# Designing a minibinder for a Streptococcus uberis thioredoxin family protein

The target is a thioredoxin family protein from Streptococcus uberis.

Target sequence: MTQKKIKELISQNNNNIIYIGRRSCPYCQQFITTLEPSILKTQAKIYYLNTEEKDKELFDFADKYQIKEIPQLLVFRENEIVEKYDRSTNQEGLIDFLKKYN

Starting binder: MRKKIIKELRKQIKDKEILELFIEVAKNGDKKTIKFLEKILKRSSLDFVEMKFLKAKEKLEKKGRKLSKKEKRELLLKVIEEHIKELQ

Predicted structure:
């Protein structure tokens, strides 16, 4: 997903689930083992923001929403964070989170 | 020697110039600096530190002169320290 598209998605008048991460990040790799099965089970639509593509728009986005570490799973609506997934929960908690906003 | 940190930096940083600056900081840093680098890697915040460094460097060089290697290294260390303060 391009950074220009992220601005469009987060401004929409509906909930959009955004995953922020990168493939080489160990915590991201660990989280993906739980996230992928949960997406399959819920059929949730999520958008992936890859932090390896470091441009001005990624920097401005991270600064505006105070994103300082990855992975992050966030729900946006009308340019605001509706909810931030708490990674301390188990897969059942992640499934509930995805169902709530799918 | 901070081999584990340097090995991880080589895996995650693609830009050769930035990688060499991080490696220099890892090789020459004191215990405090090494703890900061470990925290940056553990909290998976390397991309944000890199972006902050590039923005700070661009702003300074826009004002008229190119930073030396020593100045770049010092700037990177400053950015690392500031980011760690923000993480809690």
């Amino acid at each position: 997903m391009t950074q220009k598209k992220i601005k469009e998605l987060i401004s929409q008048n509906n909930n959009n689930i955004i995953y922020i991460g990168r493939r080489s990040c160990p915590y991201c790799q660990q989280f993906i083992t739980t996230l992928e099965p949960s997406i399959l089970k819920t059929q949730a639509k999520i958008y992936y923001l890859n932090t390896e593509e470091k441009d001005k728009e990624l920097f401005d986005f991270a600064d505006k929403y105070q994103i300082k570490e990855i992975p992050q799973l966030l729900v946006f609506r009308e340019n605001e964070i509706v909810e931030k997934y708490d990674r301390s929960t188990n897969q059942e908690g992640l499934i509930d989170f995805l169902k709530k906003y799918n | 020697m901070r081999k584990k940190i340097i090995k991880e930096l080589r895996k995650q940083i693609k830009d050769k110039e930035i990688l060499e600056l991080f490696i220099e900081v890892a090789k020459n840093g004191d215990k405090k600096t090494i703890k900061f680098l470990e925290k940056i890697l553990k909290r998976s915040s390397l991309d944000f530190v890199e972006m902050k460094f590039l923005k700070a460097k661009e702003k300074l060089e826009k004002k008229g002169r190119k930073l030396s290697k020593k100045e770049k290294r010092e700037l990177l260390l400053k950015v690392i320290e500031e980011h760690i303060k923000e993480l809690q």

Every structure and outcome here is a computer prediction, with no experiment to confirm it.

## Trial 1: K55R/V79A

The baseline, meaning the best design so far, begins as the starting binder. Its Lys55, in helix 4, grazes target Asp60, while Val79, in helix 5, has no stable contact. What does K55R/V79A do to predicted affinity?

Prediction: It raises it greatly, and this variant becomes the baseline.

Arg55 forms salt bridges with target Asp60 and Asp63, rests on Phe59 and hydrogen-bonds to the Lys56 backbone. Its broad guanidinium group probably suits the paired acids, though Ala79, still out of contact, could contribute indirectly.

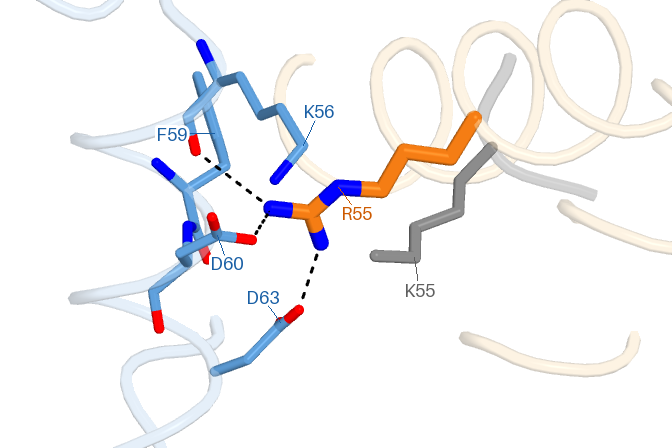
K55R beside target Lys56, Phe59, Asp60 and Asp63, with the old side chain gray, the new one orange and target residues blue. In every panel, a dashed line is a polar contact in that particular model; the text counts only contacts that most of the models share.

## Trial 2: S44G/E50Q

Binder Ser44, in a loop, lies against target Tyr27 and hydrogen-bonds to the Ile70 backbone through both backbone and side chain. Glu50, in helix 4, forms a salt bridge with target Lys54. With S44G/E50Q, does the modelled binder become less sticky?

Prediction: No, it is about equally sticky, and the baseline stands.

Gly44 keeps only the backbone bond, and Gln50 touches Lys54 without the charge pairing. Binder Ser45 gains a hydrogen bond to the target's Lys68 backbone, but the contacts do not clearly explain the tie.

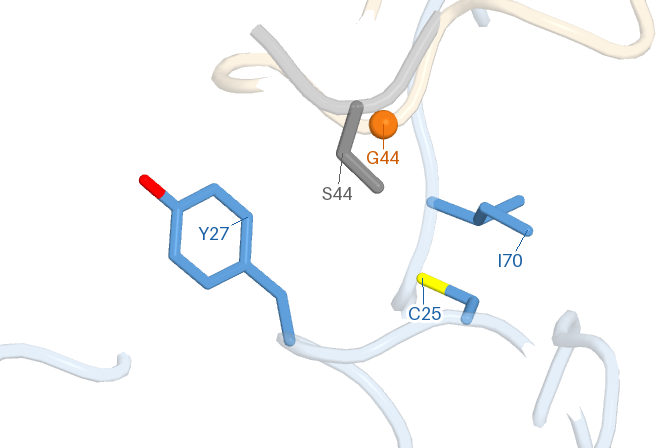
S44G with target Cys25, Tyr27 and Ile70.

## Trial 3: K42W

Binder Lys42, in helix 3, hydrogen-bonds through its backbone to target Tyr27. Does K42W strengthen the predicted hold on the target?

Prediction: No, binding gets much weaker.

Trp42 only brushes Tyr27, and binder Ser44 loses both its Tyr27 contact and its side-chain bond to target Ile70. The bulky indole may displace the neighboring loop.

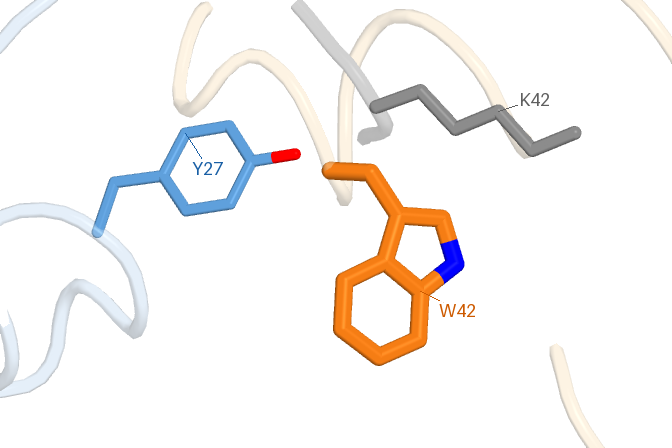
K42W with target Tyr27.

## Trial 4: H83Y

Binder His83, in helix 5, sits against target Lys68 and hydrogen-bonds to its backbone. Suppose H83Y were present. Would we expect a poorer binder?

Prediction: Yes, a far poorer one.

Tyr83 keeps the hydrogen bond but loses the packing, and binder Ser44 slips off target Tyr27. Histidine's smaller ring may be what allows bonding and close fit together.

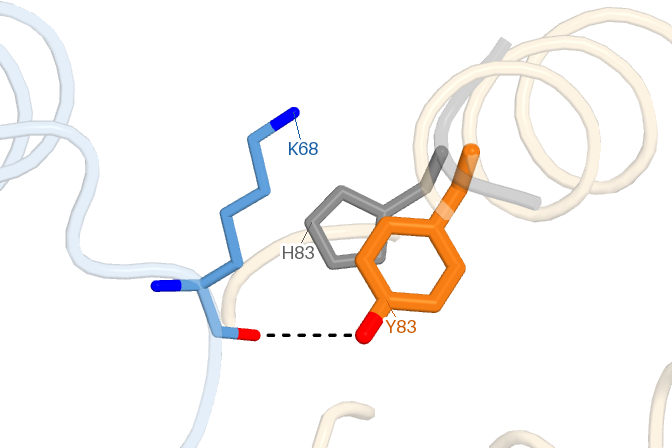
H83Y with target Lys68.

## Trial 5: R43G

Binder Arg43, in helix 3, forms a salt bridge with target Glu69. What does R43G do to computed affinity?

Prediction: It reduces it sharply.

Gly43 has no side chain to reach Glu69 and merely skims target Ile70. Binder Lys42 and Ser44 each lose a hydrogen bond too, suggesting that the salt bridge steadies this whole stretch.

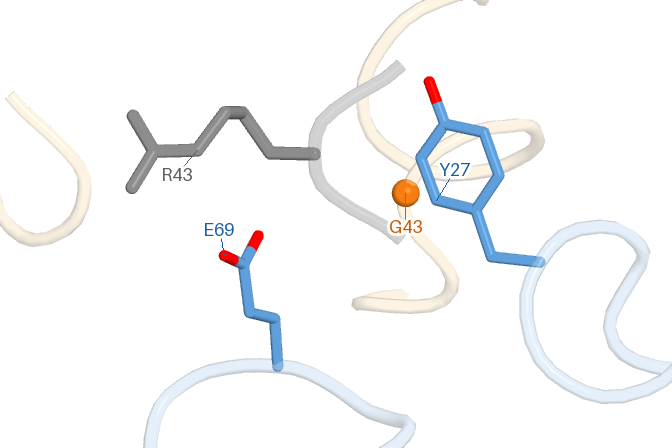
R43G with target Tyr27 and Glu69.

## Trial 6: D47N

Binder Asp47, in helix 4, forms salt bridges with target Arg22 and Lys54, hydrogen-bonds to Thr51 and touches Phe59. With D47N, does the modelled binder become less sticky?

Prediction: Yes, far less sticky.

The variant cannot be placed reliably on the target, so its contacts are unknown. Asparagine is nearly the same shape as aspartate but neutral, which points to a need for negative charge between the two basic residues.

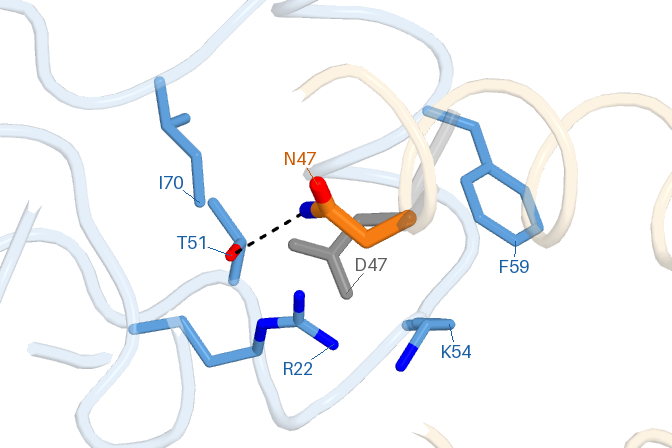
D47N with target Arg22, Thr51, Lys54, Phe59 and Ile70.

## Trial 7: E8K/S44A

Binder Glu8, in helix 1, lightly touches target Pro26, while Ser44 engages target Tyr27 and Ile70. Does E8K/S44A strengthen the predicted hold?

Prediction: No, binding weakens a great deal.

Lys8 finds no lasting partner. Ala44 rests on Ile70 and keeps the backbone bond, but loses the hydroxyl's bond and the Tyr27 contact. Either that loss or the charge reversal could be responsible.

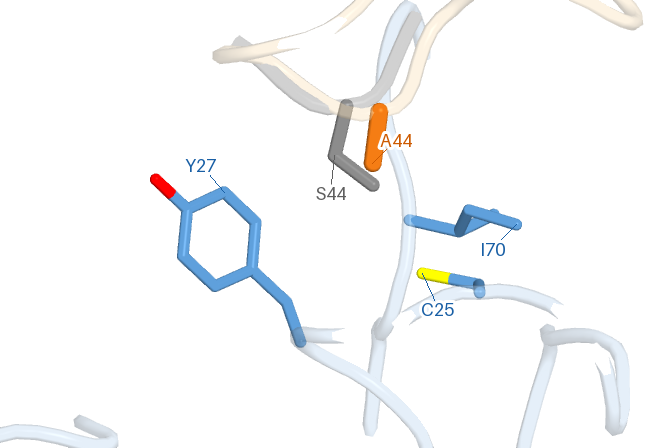
S44A with target Cys25, Tyr27 and Ile70.

## Trial 8: R43N/E86D

Binder Arg43 pairs with target Glu69. Glu86, in helix 5, lies against target Lys68 and bonds to it through its own backbone. With R43N/E86D in place, would we expect a poorer binder?

Prediction: Yes, a much poorer one.

Asp86 preserves both contacts, whereas short, neutral Asn43 only grazes target Tyr27, Glu69 and Ile70. The missing salt bridge is the likelier cause, although E86D is not tested alone.

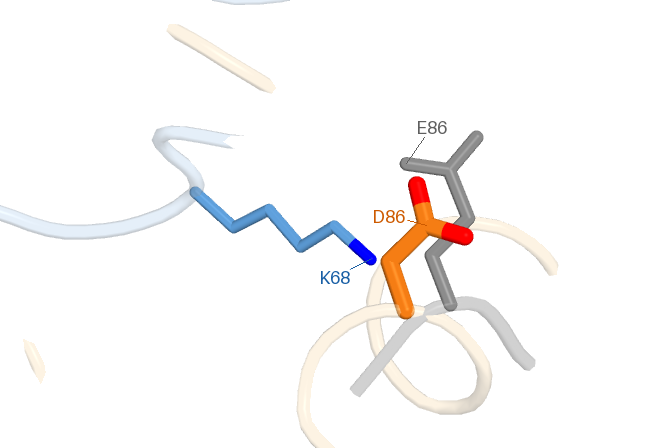
E86D with target Lys68.

## Trial 9: Q12K/M51A

Binder Gln12, in helix 1, hydrogen-bonds to target Arg22 and touches Pro26. Met51, in helix 4, nestles against target Lys54, Lys56 and Phe59. What does Q12K/M51A do to predicted affinity?

Prediction: It lowers it steeply.

Lys12 bonds to Arg22 through its backbone and leaves Pro26, while Ala51 reaches only Phe59. Positive charge near an arginine and reduced nonpolar packing are both plausible costs.

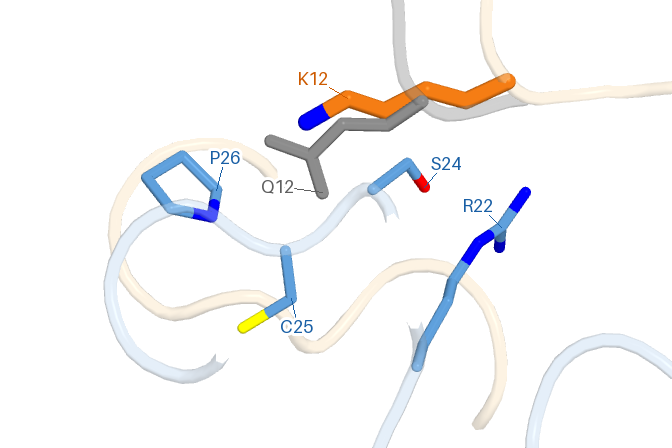
Q12K with target Arg22, Ser24, Cys25 and Pro26.

## Trial 10: R43K/R55K

Binder Arg43 pairs with target Glu69, and Arg55 with target Asp60 and Asp63. With R43K/R55K, does the modelled binder become less sticky?

Prediction: Yes, much less sticky.

Lys43 hardly meets the target, and Lys55 keeps only the Phe59 packing. The salt bridges vanish although both charges remain, so arginine's reach and forked tip appear to matter. How the loss divides between the sites is unknown.

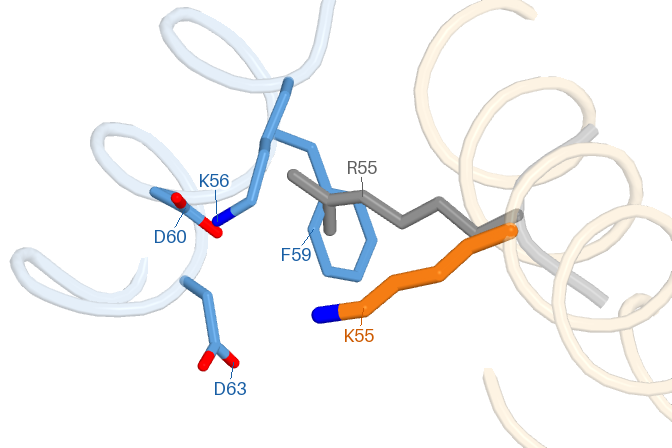
R55K with target Lys56, Phe59, Asp60 and Asp63.

## Trial 11: R43Y

Here tyrosine replaces binder Arg43, the partner of target Glu69. Does R43Y strengthen the predicted hold?

Prediction: No, binding becomes far weaker.

Tyr43 leans on Glu69 but cannot pair with its charge, and binder Lys42 and Ser44 lose their contacts with target Tyr27. Bulk seems a poor substitute for the salt bridge.

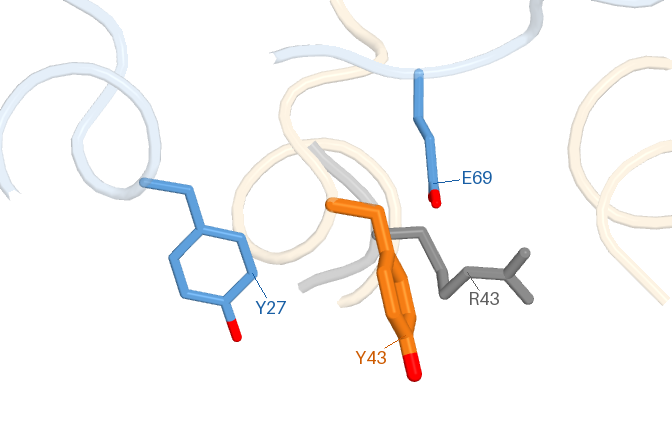
R43Y with target Tyr27 and Glu69.

## Trial 12: R43M/S45D

Binder Ser45, in helix 4, touches target Glu69, the same acid that Arg43 engages. Suppose R43M/S45D were present. Would we expect a poorer binder?

Prediction: Yes, poorer by a wide margin.

No dependable bound arrangement emerges. Methionine removes a positive charge and aspartate adds a negative one, so together they may turn attraction to Glu69 into repulsion.

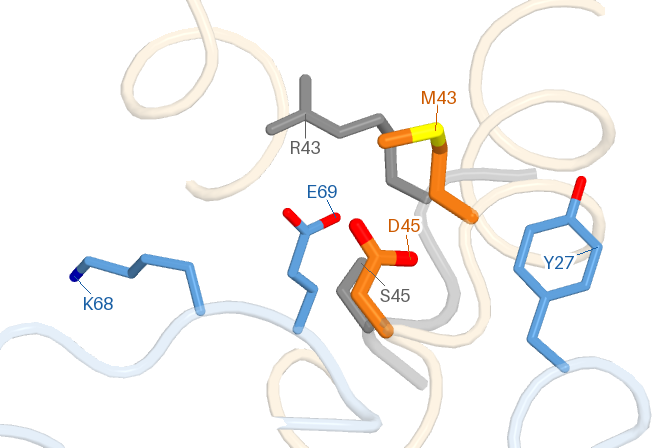
R43M/S45D with target Tyr27, Lys68 and Glu69.

## Trial 13: R43Y/S44W

Binder Arg43 and Ser44 together hold target Glu69, Ile70 and Tyr27. What does R43Y/S44W do to computed affinity?

Prediction: It cuts it drastically.

The binder's position becomes too uncertain to read contacts from. R43Y is already costly alone, and tryptophan may also crowd a spot where serine sits against the target backbone.

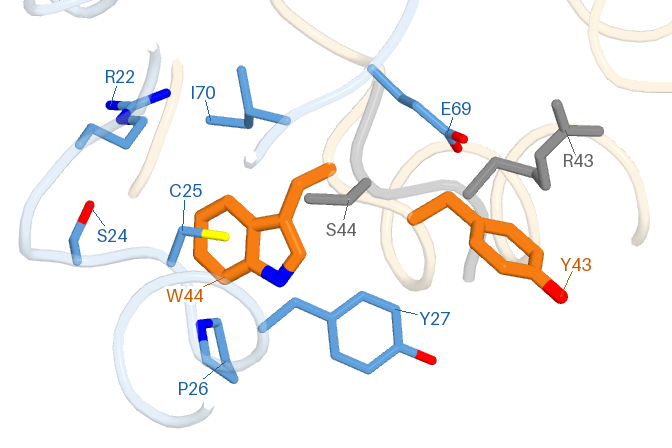
R43Y/S44W with target Arg22, Ser24, Cys25, Pro26, Tyr27, Glu69 and Ile70.

## Trial 14: R43F/H83Y

Binder Arg43 and His83 grip adjacent target residues, Glu69 and Lys68 respectively. With R43F/H83Y, does the modelled binder become less sticky?

Prediction: Yes, very much less.

Phe43 settles on target Tyr27 instead of Glu69, and binder Ser44 loses its backbone bond to target Ile70. Tyr83 both bonds to and packs against Lys68 this time, so lost packing may not fully explain its cost in trial 4. Both mutations could contribute here.

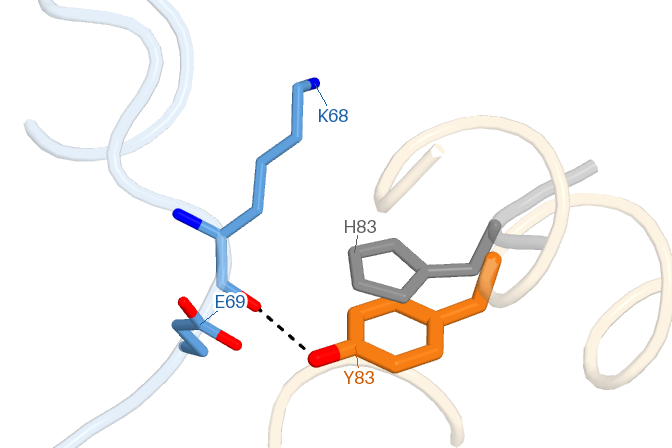
H83Y with target Lys68 and Glu69.

## Trial 15: S44G

Binder Ser44, which contacts target Tyr27 and Ile70, now changes while Glu50 stays. Does S44G strengthen the predicted hold?

Prediction: No, binding gets weaker.

Gly44 again retains only the backbone bond to Ile70, and binder Arg55 comes off target Phe59. The serine side chain thus appears useful. The tie in trial 2 hints that E50Q offsets its loss, but E50Q is not tested alone.

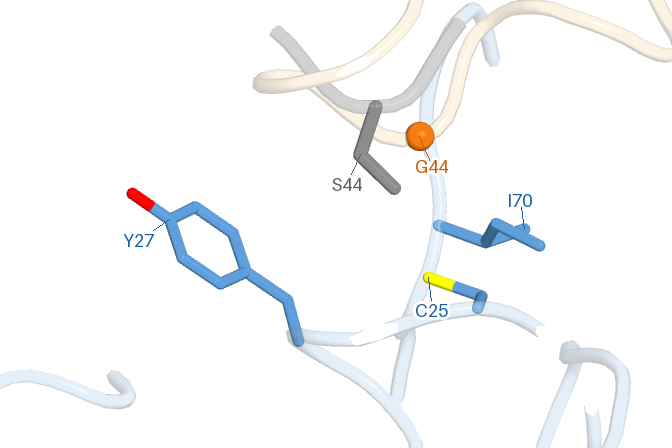
S44G with target Cys25, Tyr27 and Ile70.

## Trial 16: L9F

Binder Leu9, in helix 1, makes no consistent contact with the target. Suppose L9F were present. Would we expect a poorer binder?

Prediction: No, a better one, which becomes the baseline.

Phe9 also stays clear of the target, so direct contacts do not explain the gain. The larger ring might improve packing within the binder.

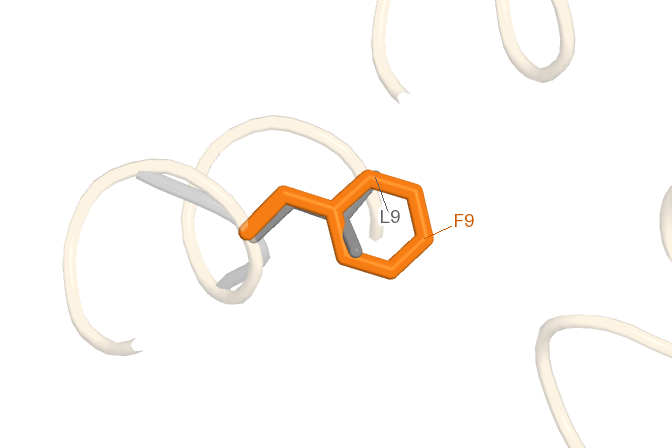
L9F, with no target residue near enough to draw.

## Trial 17: Q12E/E24Q

Binder Gln12 hydrogen-bonds to target Arg22 and touches Pro26, while Glu24, in helix 2, has no regular target partner. What does Q12E/E24Q do to predicted affinity?

Prediction: It reduces it, so the baseline stands.

Glu12 forms a salt bridge with Arg22 and keeps Pro26, and Gln24 remains out of contact. These contacts do not account for the decline. Stripping water from the new charge may be costly, or E24Q may affect the fold.

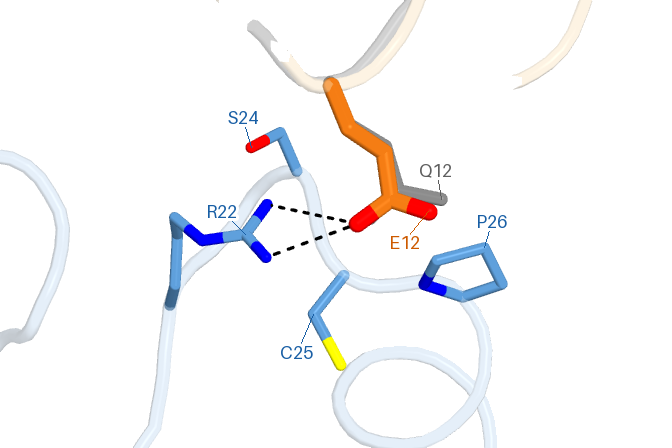
Q12E with target Arg22, Ser24, Cys25 and Pro26.

## The final design

The best design carries L9F/K55R/V79A. It has a confidently modelled interface and is predicted to bind far better than the starting binder.

Final binder: MRKKIIKEFRKQIKDKEILELFIEVAKNGDKKTIKFLEKILKRSSLDFVEMKFLRAKEKLEKKGRKLSKKEKRELLLKAIEEHIKELQ

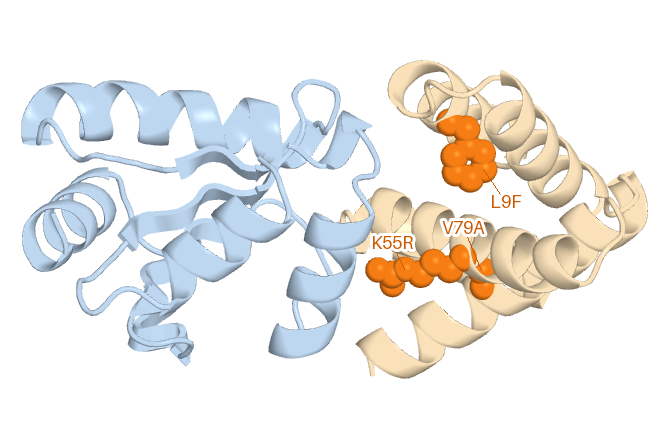
The final complex, with the target pale blue, the binder pale orange and the side chains changed from the start as orange spheres.

## What this target wants from a binder

The predictions favor well-placed charges: binder Asp47 between target Arg22 and Lys54, Arg43 facing target Glu69, and Arg55 spanning target Asp60 and Asp63. The first two are supported by single mutations, the last only by paired ones.

Around these, they favor a small hydroxyl side chain at binder position 44 against the target's Ile70 backbone, histidine at 83 beside target Lys68, and probably neutral glutamine at 12 near target Arg22. Binder Phe48, never varied, and Met51 supply nonpolar packing around target Phe59, with Phe48 also covering target Ile67 through Ile70. Away from the interface, phenylalanine is preferred to leucine at binder position 9.

The predictions argue against neutralizing binder Asp47, replacing Arg43 even with lysine, or putting tryptophan at 42 or tyrosine at 83. A bulky residue at 44, an acid at 45 and a shortened side chain at 51 also look risky, though each appears only alongside another mutation.